# Substitutions in a nanobody designed against a DUF4926 domain-containing protein

The target is the DUF4926 domain-containing protein of Undibacterium rugosum: MIYRMQFASDVIRDGMGLELIDESNTVVAEVFRNDSTHELVFSAFTENIPFIEIEKLVSVARHDLQTFEDGTVLPMKKE

The starting nanobody, numbered sequentially along its chain, is: QVQLQESGGGLVQPGGSLRLSCAASGRTISKVDVSWFRQAPGKEREFVATAGWIGGYTFYADSVQGRFTVSRDNAKNTVYLQMNSLKPEDTAVYYCAIEAGRIGLIIEYYWGQGTQVTVSS

This is the structural model for those sequences.
């Protein structure tokens, strides 16, 4: 199974998602930066996603998500 | 209506390079992701790369990482795929695509007509 990622803004939830997408062009997981609640939340939308793909998703989120829109630092694990 | 036109395909030797173009009309690409897919004979269409618009972020399939580069020129409403170190397994019709909408979690695309890339001696 080959996966890819993309960023997607969401005006209704007020935030930015990093989406994990499978070969069927289905969004199977998301790391969502909620700019209203100042939360960073992982969601899985399917079962049995290979753990390596979740590690990749989290790594991209850790390095490439920006701060919340108000400049507050994301609640991420240090190093 | 949205139209996508790929160009720049051709025959190239292994180790060679090609640059594909995807010219869009009917929609400005400055606020949309533009993706490249490819389809080899007898295979399903597979993801190659995305030229993202949010933060200018790019994504690549593992099979092309380090060899292919996407870029965009918003003034020309065009996205490019620079393909280096080409291998016979890169032989395919290459398509560019823009998200057209979603059905639940499934992303739908507008597709170009495709451009043939053949890597052979």
């Amino acid at each position: 199974m080959i996966y890819r990622m993309q960023f997607a803004s969401d005006v209704i939830r007020d935030g930015m998602g990093l989406e994990l997408i499978d070969e069927s062009n289905t969004v199977v997981a998301e790391v969502f930066r909620n700019d209203s609640t100042h939360e960073l939340v992982f969601s899985a939308f399917t079962e049995n996603i290979p753990f390596i793909e979740i590690e990749k998703l989290v790594s991209v989120a850790r390095h490439d998500l920006q701060t919340f829109e108000d400049g507050t630092v994301l609640p991420m694990k240090k190093e | 209506q949205v139209q996508l036109q790929e160009s720049g395909g051709g025959l190239v030797q292994p180790g060679g390079s090609l640059r594909l173009s995807c010219a869009a009309s009917g929609r400005t690409i400055s606020k949309v992701d533009v993706s490249w897919f490819r389809q080899a004979p007898g295979k399903e269409r597979e993801f190659v790369a995305t030229a993202g618009w949010i933060g200018g972020y790019t994504f690549y399939a593992d099979s092309v990482q380090g060899r292919f580069t996407v870029s965009r020129d918003n003034a020309k409403n065009t996205v490019y795929l620079q393909m280096n170190s080409l291998k016979p397994e890169d032989t395919a019709v290459y398509y560019c695509a823009i998200e057209a909408g979603r059905i639940g979690l499934i992303i739908e695309y507008y597709w170009g007509q495709g451009t043939q890339v053949t890597v052979s001696s």

Every structure and binding outcome here is a computed prediction, and none is measured.

1. True or false: glycine in place of the binder's Tyr109, in CDR3, would cost it some binding. True, predicted binding falls sharply, and the starting design remains the running best. Tyr109 hydrogen-bonds to target Arg4 and rests against target Asn25. Glycine has no side chain to do either and makes the backbone more flexible, which may be why the variant cannot be placed reliably on the target.

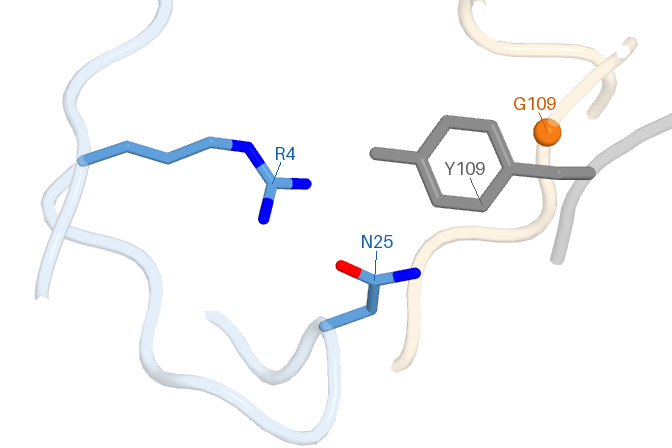
Glycine in place of binder Tyr109 near target Arg4 and Asn25, with the old residue gray, the new one orange and the target's residues blue. Here and below, any dashes link polar atoms that lie close in one sampled model; a bond that most other predictions lack is treated as absent in the text.

2. What's the verdict on glutamate in place of the binder's Asp33, in CDR1? Neutral. Predicted binding is about unchanged, and Asp33 stays. Both acids only graze target Gln6 and Phe7, so the extra length gains no firm contact. Binder Ile54 loses touch with target Ala8, apparently at little cost.

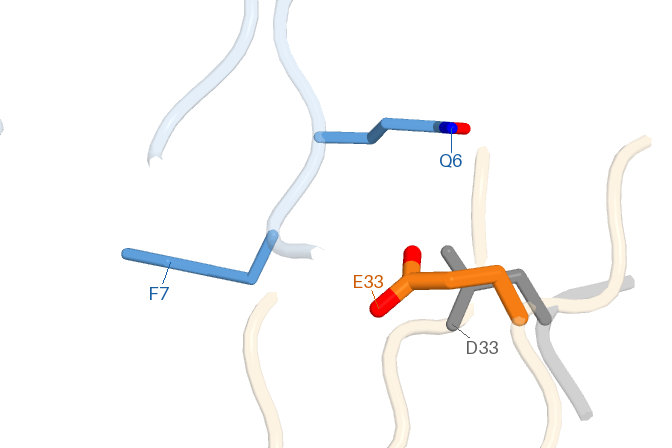
Glutamate in place of binder Asp33, beside target Gln6 and Phe7.

3. Is the variant with tyrosine in place of Arg102, in CDR3, a stronger or weaker binder than the running best? Weaker, by prediction, so Arg102 stays. Arginine forms a salt bridge with target Glu19. Tyrosine hydrogen-bonds to that glutamate and lies against it and target Val27, but these contacts seem a poor trade for the charge pairing. Other contacts shift too, with binder Phe59 losing its packing against target Gln6 and Phe7.

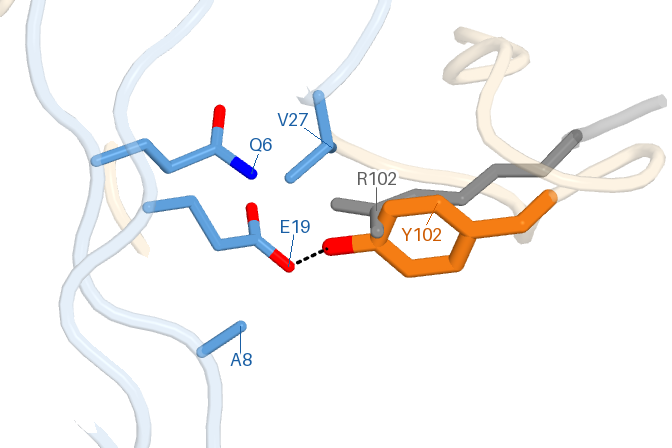
Tyrosine in place of binder Arg102, with target Glu19 and Val27.

4. True or false: tyrosine in place of the binder's Asp33 would weaken binding. True, modelled binding drops, and the substitution is set aside. The ring settles against target Gln6 and Phe7, and the tyrosine hydrogen-bonds to the Phe7 backbone. However, binder Phe59 loses its packing with target Phe7, as does binder Ile54 with target Ala8. A bulky residue here may gain contacts at its neighbours' expense.

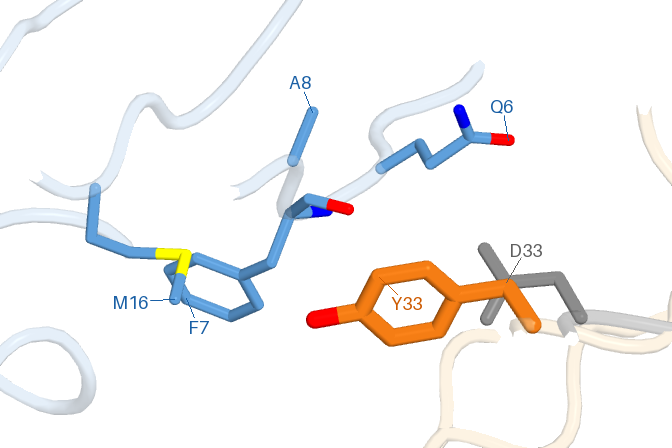
Tyrosine in place of binder Asp33, with target Gln6, Phe7 and Ala8.

5. What's the verdict on glutamine in place of the binder's Arg102? Unfavourable, with much weaker predicted binding, so arginine is kept. No dependable bound arrangement emerges. Glutamine can form hydrogen bonds but cannot replace the salt bridge to target Glu19. Together with round 3, this suggests that the position needs a positive charge.

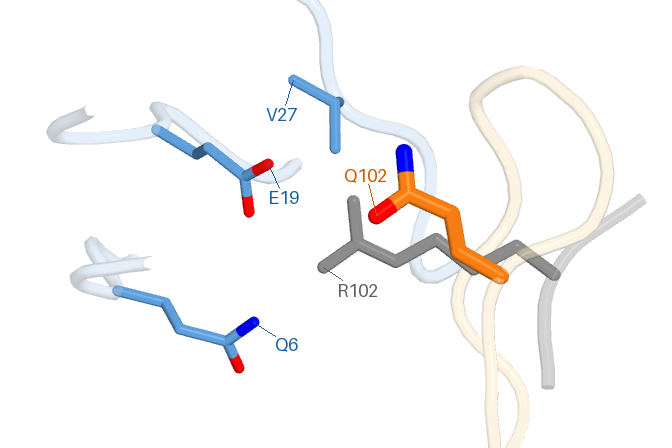
Glutamine in place of binder Arg102, with target Gln6, Glu19 and Val27.

6. With alanine in place of Asp33, isoleucine in place of Phe59 in CDR2 and valine in place of Ile107 in CDR3, is the binder stronger or weaker than the running best? Far weaker in the prediction, and none is kept. In the running best, Phe59 covers target Met5, Gln6 and Phe7, while Ile107 sits against target Ile21 and Val27. Smaller side chains may fill both sites poorly, but the variant's placement is uncertain and no single substitution can be blamed.

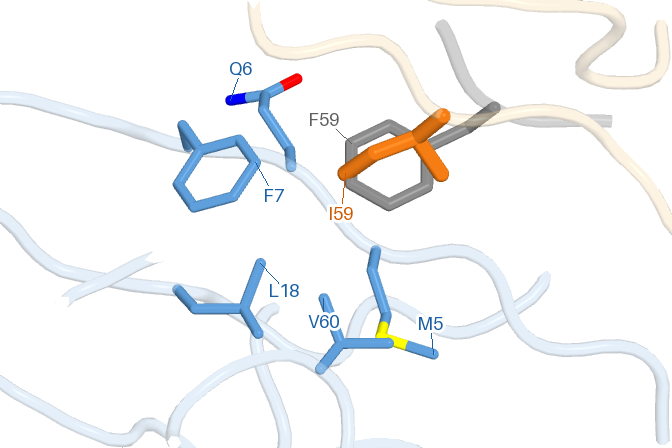
Isoleucine in place of binder Phe59, with target Met5, Gln6, Phe7 and Val60.

7. True or false: asparagine in place of the binder's Gly52, in CDR2, would cost it some binding. False; it gains predicted binding and becomes the running best. Glycine makes no consistent contact, whereas asparagine leans on target Phe7 and hydrogen-bonds to its backbone. Binder Tyr57 also gains a hydrogen bond to the backbone of target Asp64. A short amide appears well suited to reaching the main chain of the strand that carries Phe7.

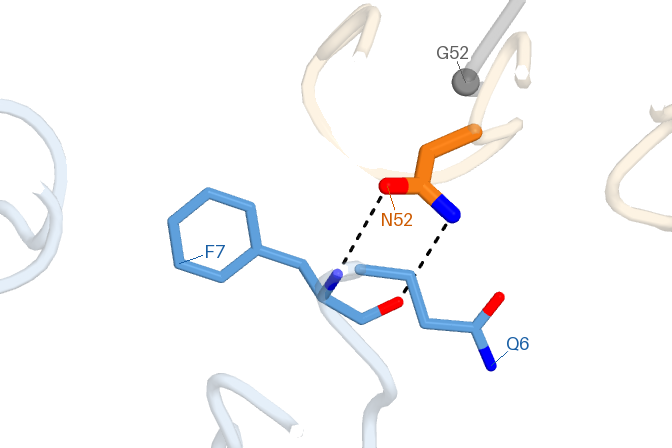
Asparagine in place of binder Gly52, beside target Gln6 and Phe7.

8. What's the verdict on glycine in place of each of the binder's Asn52, Ile106 and Ile107? Unfavourable, with a large predicted loss, and the running best stands. The variant has no trustworthy position on the target. It undoes round 7 and removes the Ile107 side chain from target Ile21 and Val27, while Ile106 has only glancing contacts to lose. Adjacent glycines may also loosen CDR3 where it pairs with the backbone of target Asn25, though these effects cannot be separated.

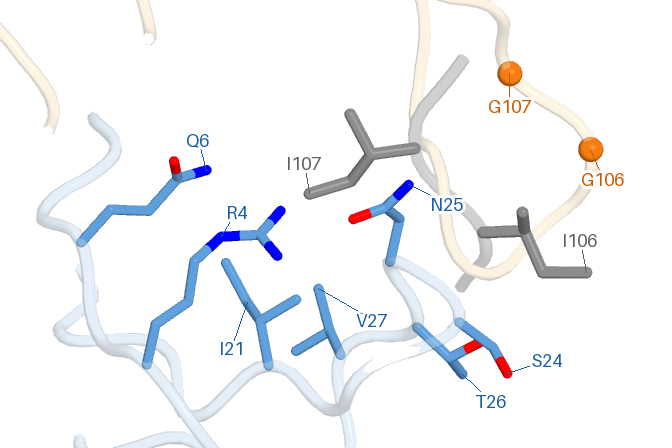
Glycines in place of binder Ile106 and Ile107, laid onto the earlier design's pose, near target Ile21, Asn25, Thr26 and Val27.

9. Is the binder stronger or weaker than the running best with tryptophan in place of Asp33, leucine in place of Glu99 in CDR3 and tyrosine in place of Ile107? Much weaker, as computed, so all three are dropped. Asp33 only brushes target Phe7, and Glu99 target Gln6, but Ile107 already fits against the target's hydrophobic Ile21 and Val27. The large rings may crowd the interface, although there is no reliable complex to confirm it.

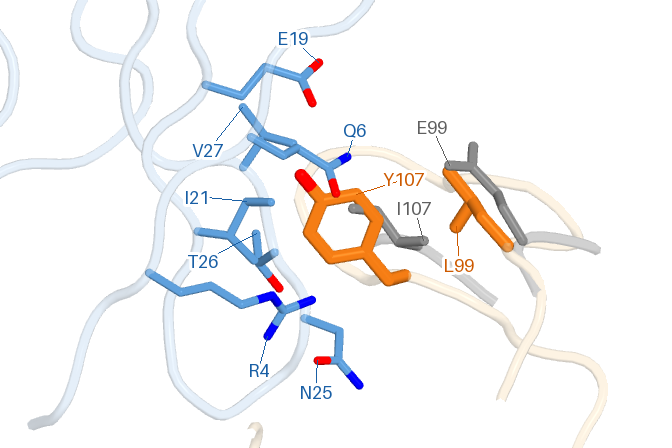
Tyrosine in place of binder Ile107 and leucine in place of Glu99, laid onto the earlier design's pose, near target Gln6, Ile21 and Val27.

10. True or false: lysine in place of Asn52, asparagine in place of Leu105 in CDR3 and glycine in place of Tyr109 would weaken the binder. True, much of the predicted binding is lost, and none is carried forward. No clear binding mode remains. The variant gives up the amide bonded to target Phe7 and the leucine lying against target Val27 and Phe45. Glycine at 109 is very damaging alone in round 1, so this says little about the other two substitutions.

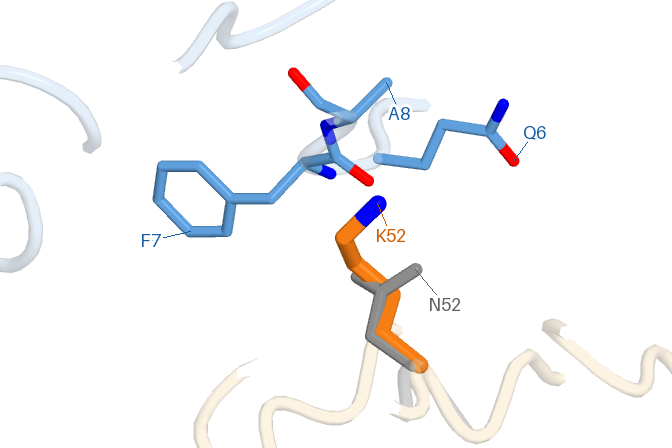
Lysine in place of binder Asn52, laid onto the earlier design's pose, near target Gln6, Phe7 and Ala8.

11. What's the verdict on phenylalanine in place of Leu105, tyrosine in place of Ile107 and glutamate in place of Tyr109, all in the binder's CDR3? Unfavourable, with far weaker modelled binding, so the running best is unchanged. The binder shifts on the target, and positions 105 and 109 lose steady contact. Tyr107 meets and hydrogen-bonds to target Glu19, but the backbone bonds to target Asn25 and Val27 are gone. Together, the substitutions appear to pull CDR3 out of its pairing with the target.

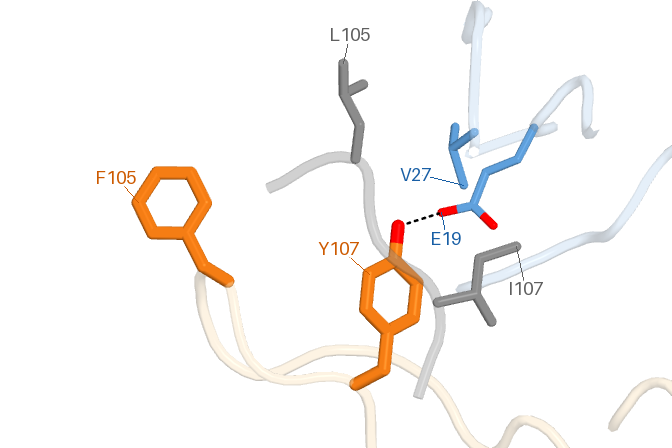
Tyrosine in place of binder Ile107 and phenylalanine in place of Leu105, with the old binder laid onto the new pose, near target Glu19 and Val27.

12. Is the variant with glutamate in place of Asp33, asparagine in place of Ile54 in CDR2 and serine in place of Tyr109 a stronger or weaker binder than the running best? Far weaker by prediction, and it is discarded. Its new contacts cannot be read with confidence. Glutamate at 33 is neutral in round 2, so the likelier causes are the loss of Ile54 from target Ser9 and Met16, the loss of Tyr109 from target Arg4 and Asn25, or both.

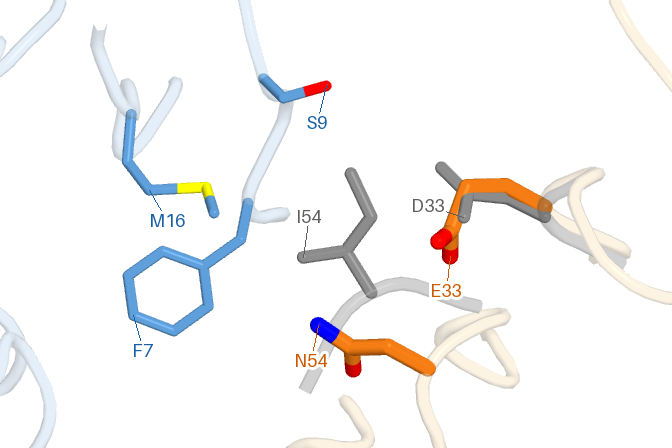
Asparagine in place of binder Ile54 and glutamate in place of Asp33, laid onto the earlier design's pose, near target Phe7, Ser9 and Met16.

13. True or false: tyrosine in place of Asp33, histidine in place of Asn52 and tyrosine in place of Glu99 would cost the binder some binding. True, the predicted loss is large, and none is adopted. The variant finds no convincing fit. All three original residues lie by target Gln6 or Phe7, where Asn52 bonds to the backbone. Three rings may be more than this short stretch can accommodate, though each one's share is unknown.

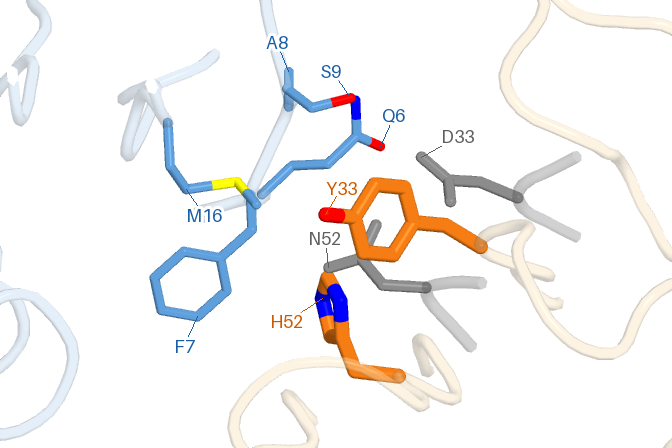
Tyrosine in place of binder Asp33 and histidine in place of Asn52, with target Gln6, Phe7 and Ala8.

14. What's the verdict on glutamate in place of the binder's Ile106, in CDR3? Unfavourable, with weaker expected binding, so isoleucine stays. Both residues only skim the target loop around Asn25 and Thr26, and these local contacts do not explain the loss. The effect may be indirect: among other shifts, binder Asn52 moves its hydrogen bond from the backbone of target Phe7 to that of Met5, and binder Tyr57 loses its bond to the backbone of target Asp64.

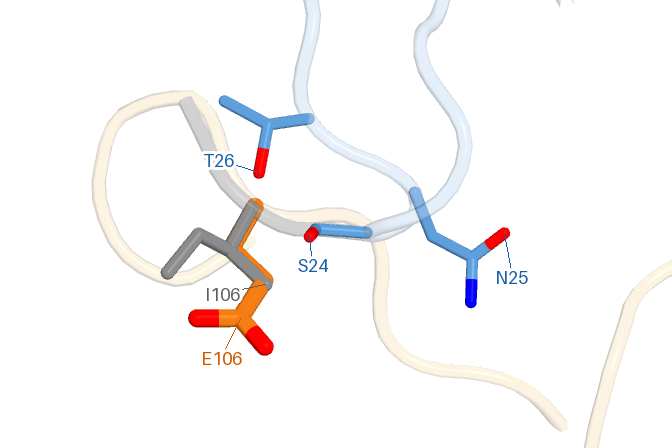
Glutamate in place of binder Ile106, beside target Ser24, Asn25 and Thr26.

15. With asparagine in place of Asp33, arginine in place of Tyr57 in CDR2 and arginine in place of Leu105, is the binder stronger or weaker than the running best? Stronger, as modelled, and all three are carried forward. Asn33 hydrogen-bonds to the backbone of target Phe7, a residue the aspartate hardly reaches. Arg57 keeps tyrosine's packing against target Phe7 and Asp64, and trades a hydrogen bond to the Asp64 backbone for a salt bridge with that helix residue. Arg105 preserves leucine's backbone bond to target Val27 and its packing against target Val27 and Phe45, plausibly through arginine's long hydrocarbon stem. Binder Phe59 also gains contact with target Val60. The new polar interactions could explain the gain, but no substitution is tested alone.

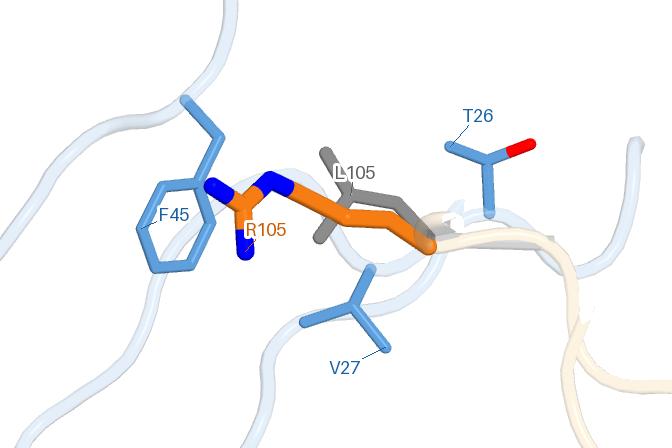
Arginine in place of binder Leu105, with target Thr26, Val27 and Phe45.

16. True or false: tryptophan in place of the binder's Ile54 would cost it some binding. False; predicted binding improves, and this becomes the running best. In the preceding design, isoleucine rests only on target Met16. Tryptophan spans target Phe7, Met16, Asp64 and Leu65, and binder Asn33 gains a hydrogen bond to target Gln6. The broad indole ring probably buries a largely hydrophobic patch that isoleucine leaves partly uncovered.

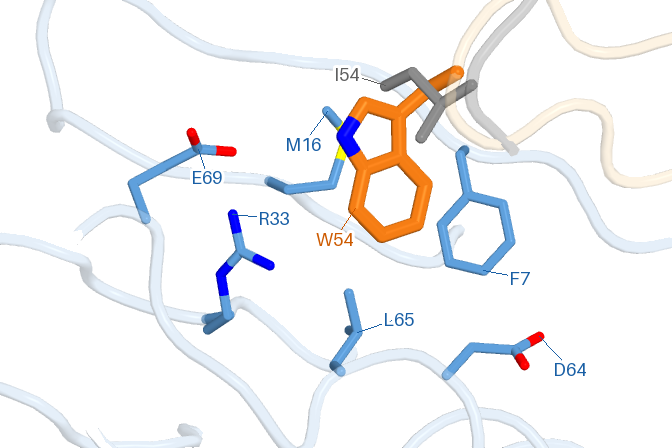
Tryptophan in place of binder Ile54, with target Phe7, Met16, Asp64 and Leu65.

17. What's the verdict on leucine in place of the binder's Ile106? Neutral. Computed binding is about on par with the running best, which keeps isoleucine. The contact simply moves from target Thr26 to its neighbour Asn25. With round 14, this suggests that the position tolerates a change of hydrophobic shape better than a negative charge.

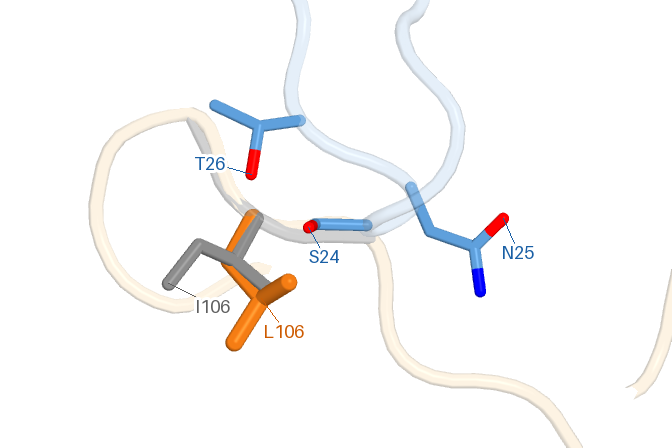
Leucine in place of binder Ile106, beside target Ser24, Asn25 and Thr26.

18. Is the variant with glutamate in place of Arg102 a stronger or weaker binder than the running best? Far weaker in the prediction, so arginine remains. The salt bridge with target Glu19 gives way to two negative charges close together, which probably repel. Binder Ile106 also loses its packing against target Thr26. Tyrosine, glutamine and glutamate all lack arginine's positive charge, the simplest explanation for all three losses.

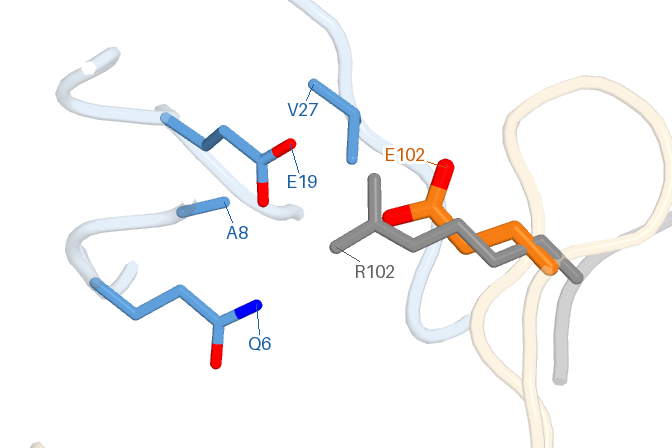
Glutamate in place of binder Arg102, with target Glu19 and Val27.

19. True or false: phenylalanine in place of the binder's Asn33 would weaken binding. True, predicted binding falls steeply, and Asn33 is retained. The ring lies against target Phe7 but cannot make asparagine's hydrogen bonds to target Gln6 and the Phe7 backbone. Binder Asn52 also loses its hold on Phe7, and binder Phe37 parts from target Arg4. As in round 4, a ring here seems to disturb other contacts.

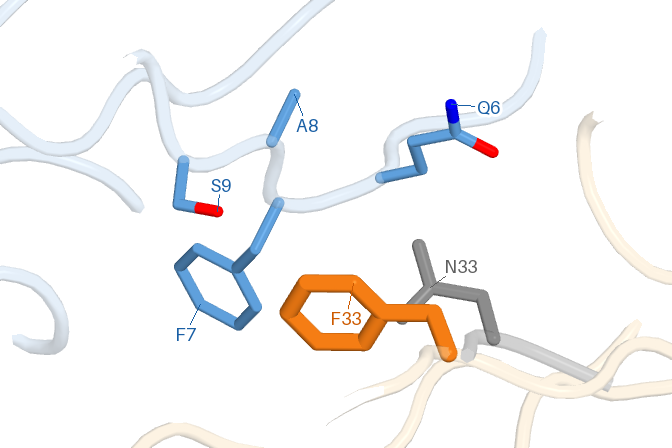
Phenylalanine in place of binder Asn33, with target Gln6, Phe7 and Ala8.

The best design overall carries Asn33, Asn52, Trp54, Arg57 and Arg105, and is predicted to bind far better than the start, with a confidently modelled interface: QVQLQESGGGLVQPGGSLRLSCAASGRTISKVNVSWFRQAPGKEREFVATANWWGGRTFYADSVQGRFTVSRDNAKNTVYLQMNSLKPEDTAVYYCAIEAGRIGRIIEYYWGQGTQVTVSS

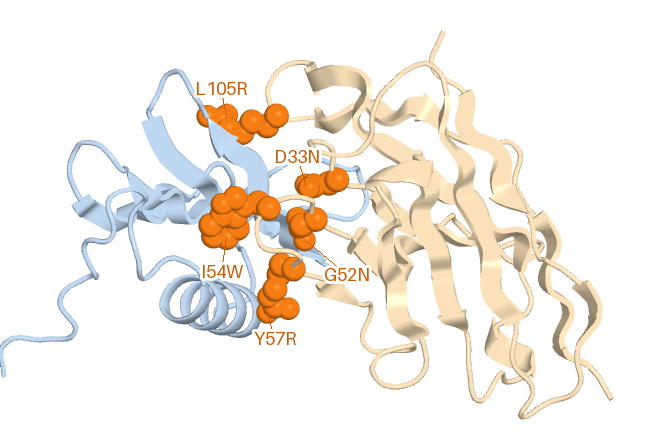
The whole final complex, with the target pale blue, the binder pale orange and the side chains that differ from the start as orange spheres.

The predictions favour a binder that surrounds target Phe7. Short amides at binder positions 33 and 52 hydrogen-bond to its backbone, while aromatic rings at 54 and 59 pack against it, the first reaching target Met16 and Leu65 and the second target Met5 and Val60. They also favour positive charges opposite the target's acids: arginine at 102 for Glu19 and, on less direct evidence, at 57 for Asp64.

In CDR3, the favoured designs keep backbone bonds from positions 105 and 107 to target Val27 and Asn25. Leucine or arginine at 105 lies against target Phe45, isoleucine or leucine serves at 106, and isoleucine at 107 covers target Ile21 and Val27. Tyrosine at 109 hydrogen-bonds to target Arg4, which also rests against the binder's framework residues Phe37 and Phe47.

The predictions argue against aromatic rings at binder position 33, removing or reversing the charge at 102, glutamate at 106 and glycine at 109. Replacing Phe59 or Ile107, or enlarging Asn52, also looks risky, although those changes appear only alongside other substitutions.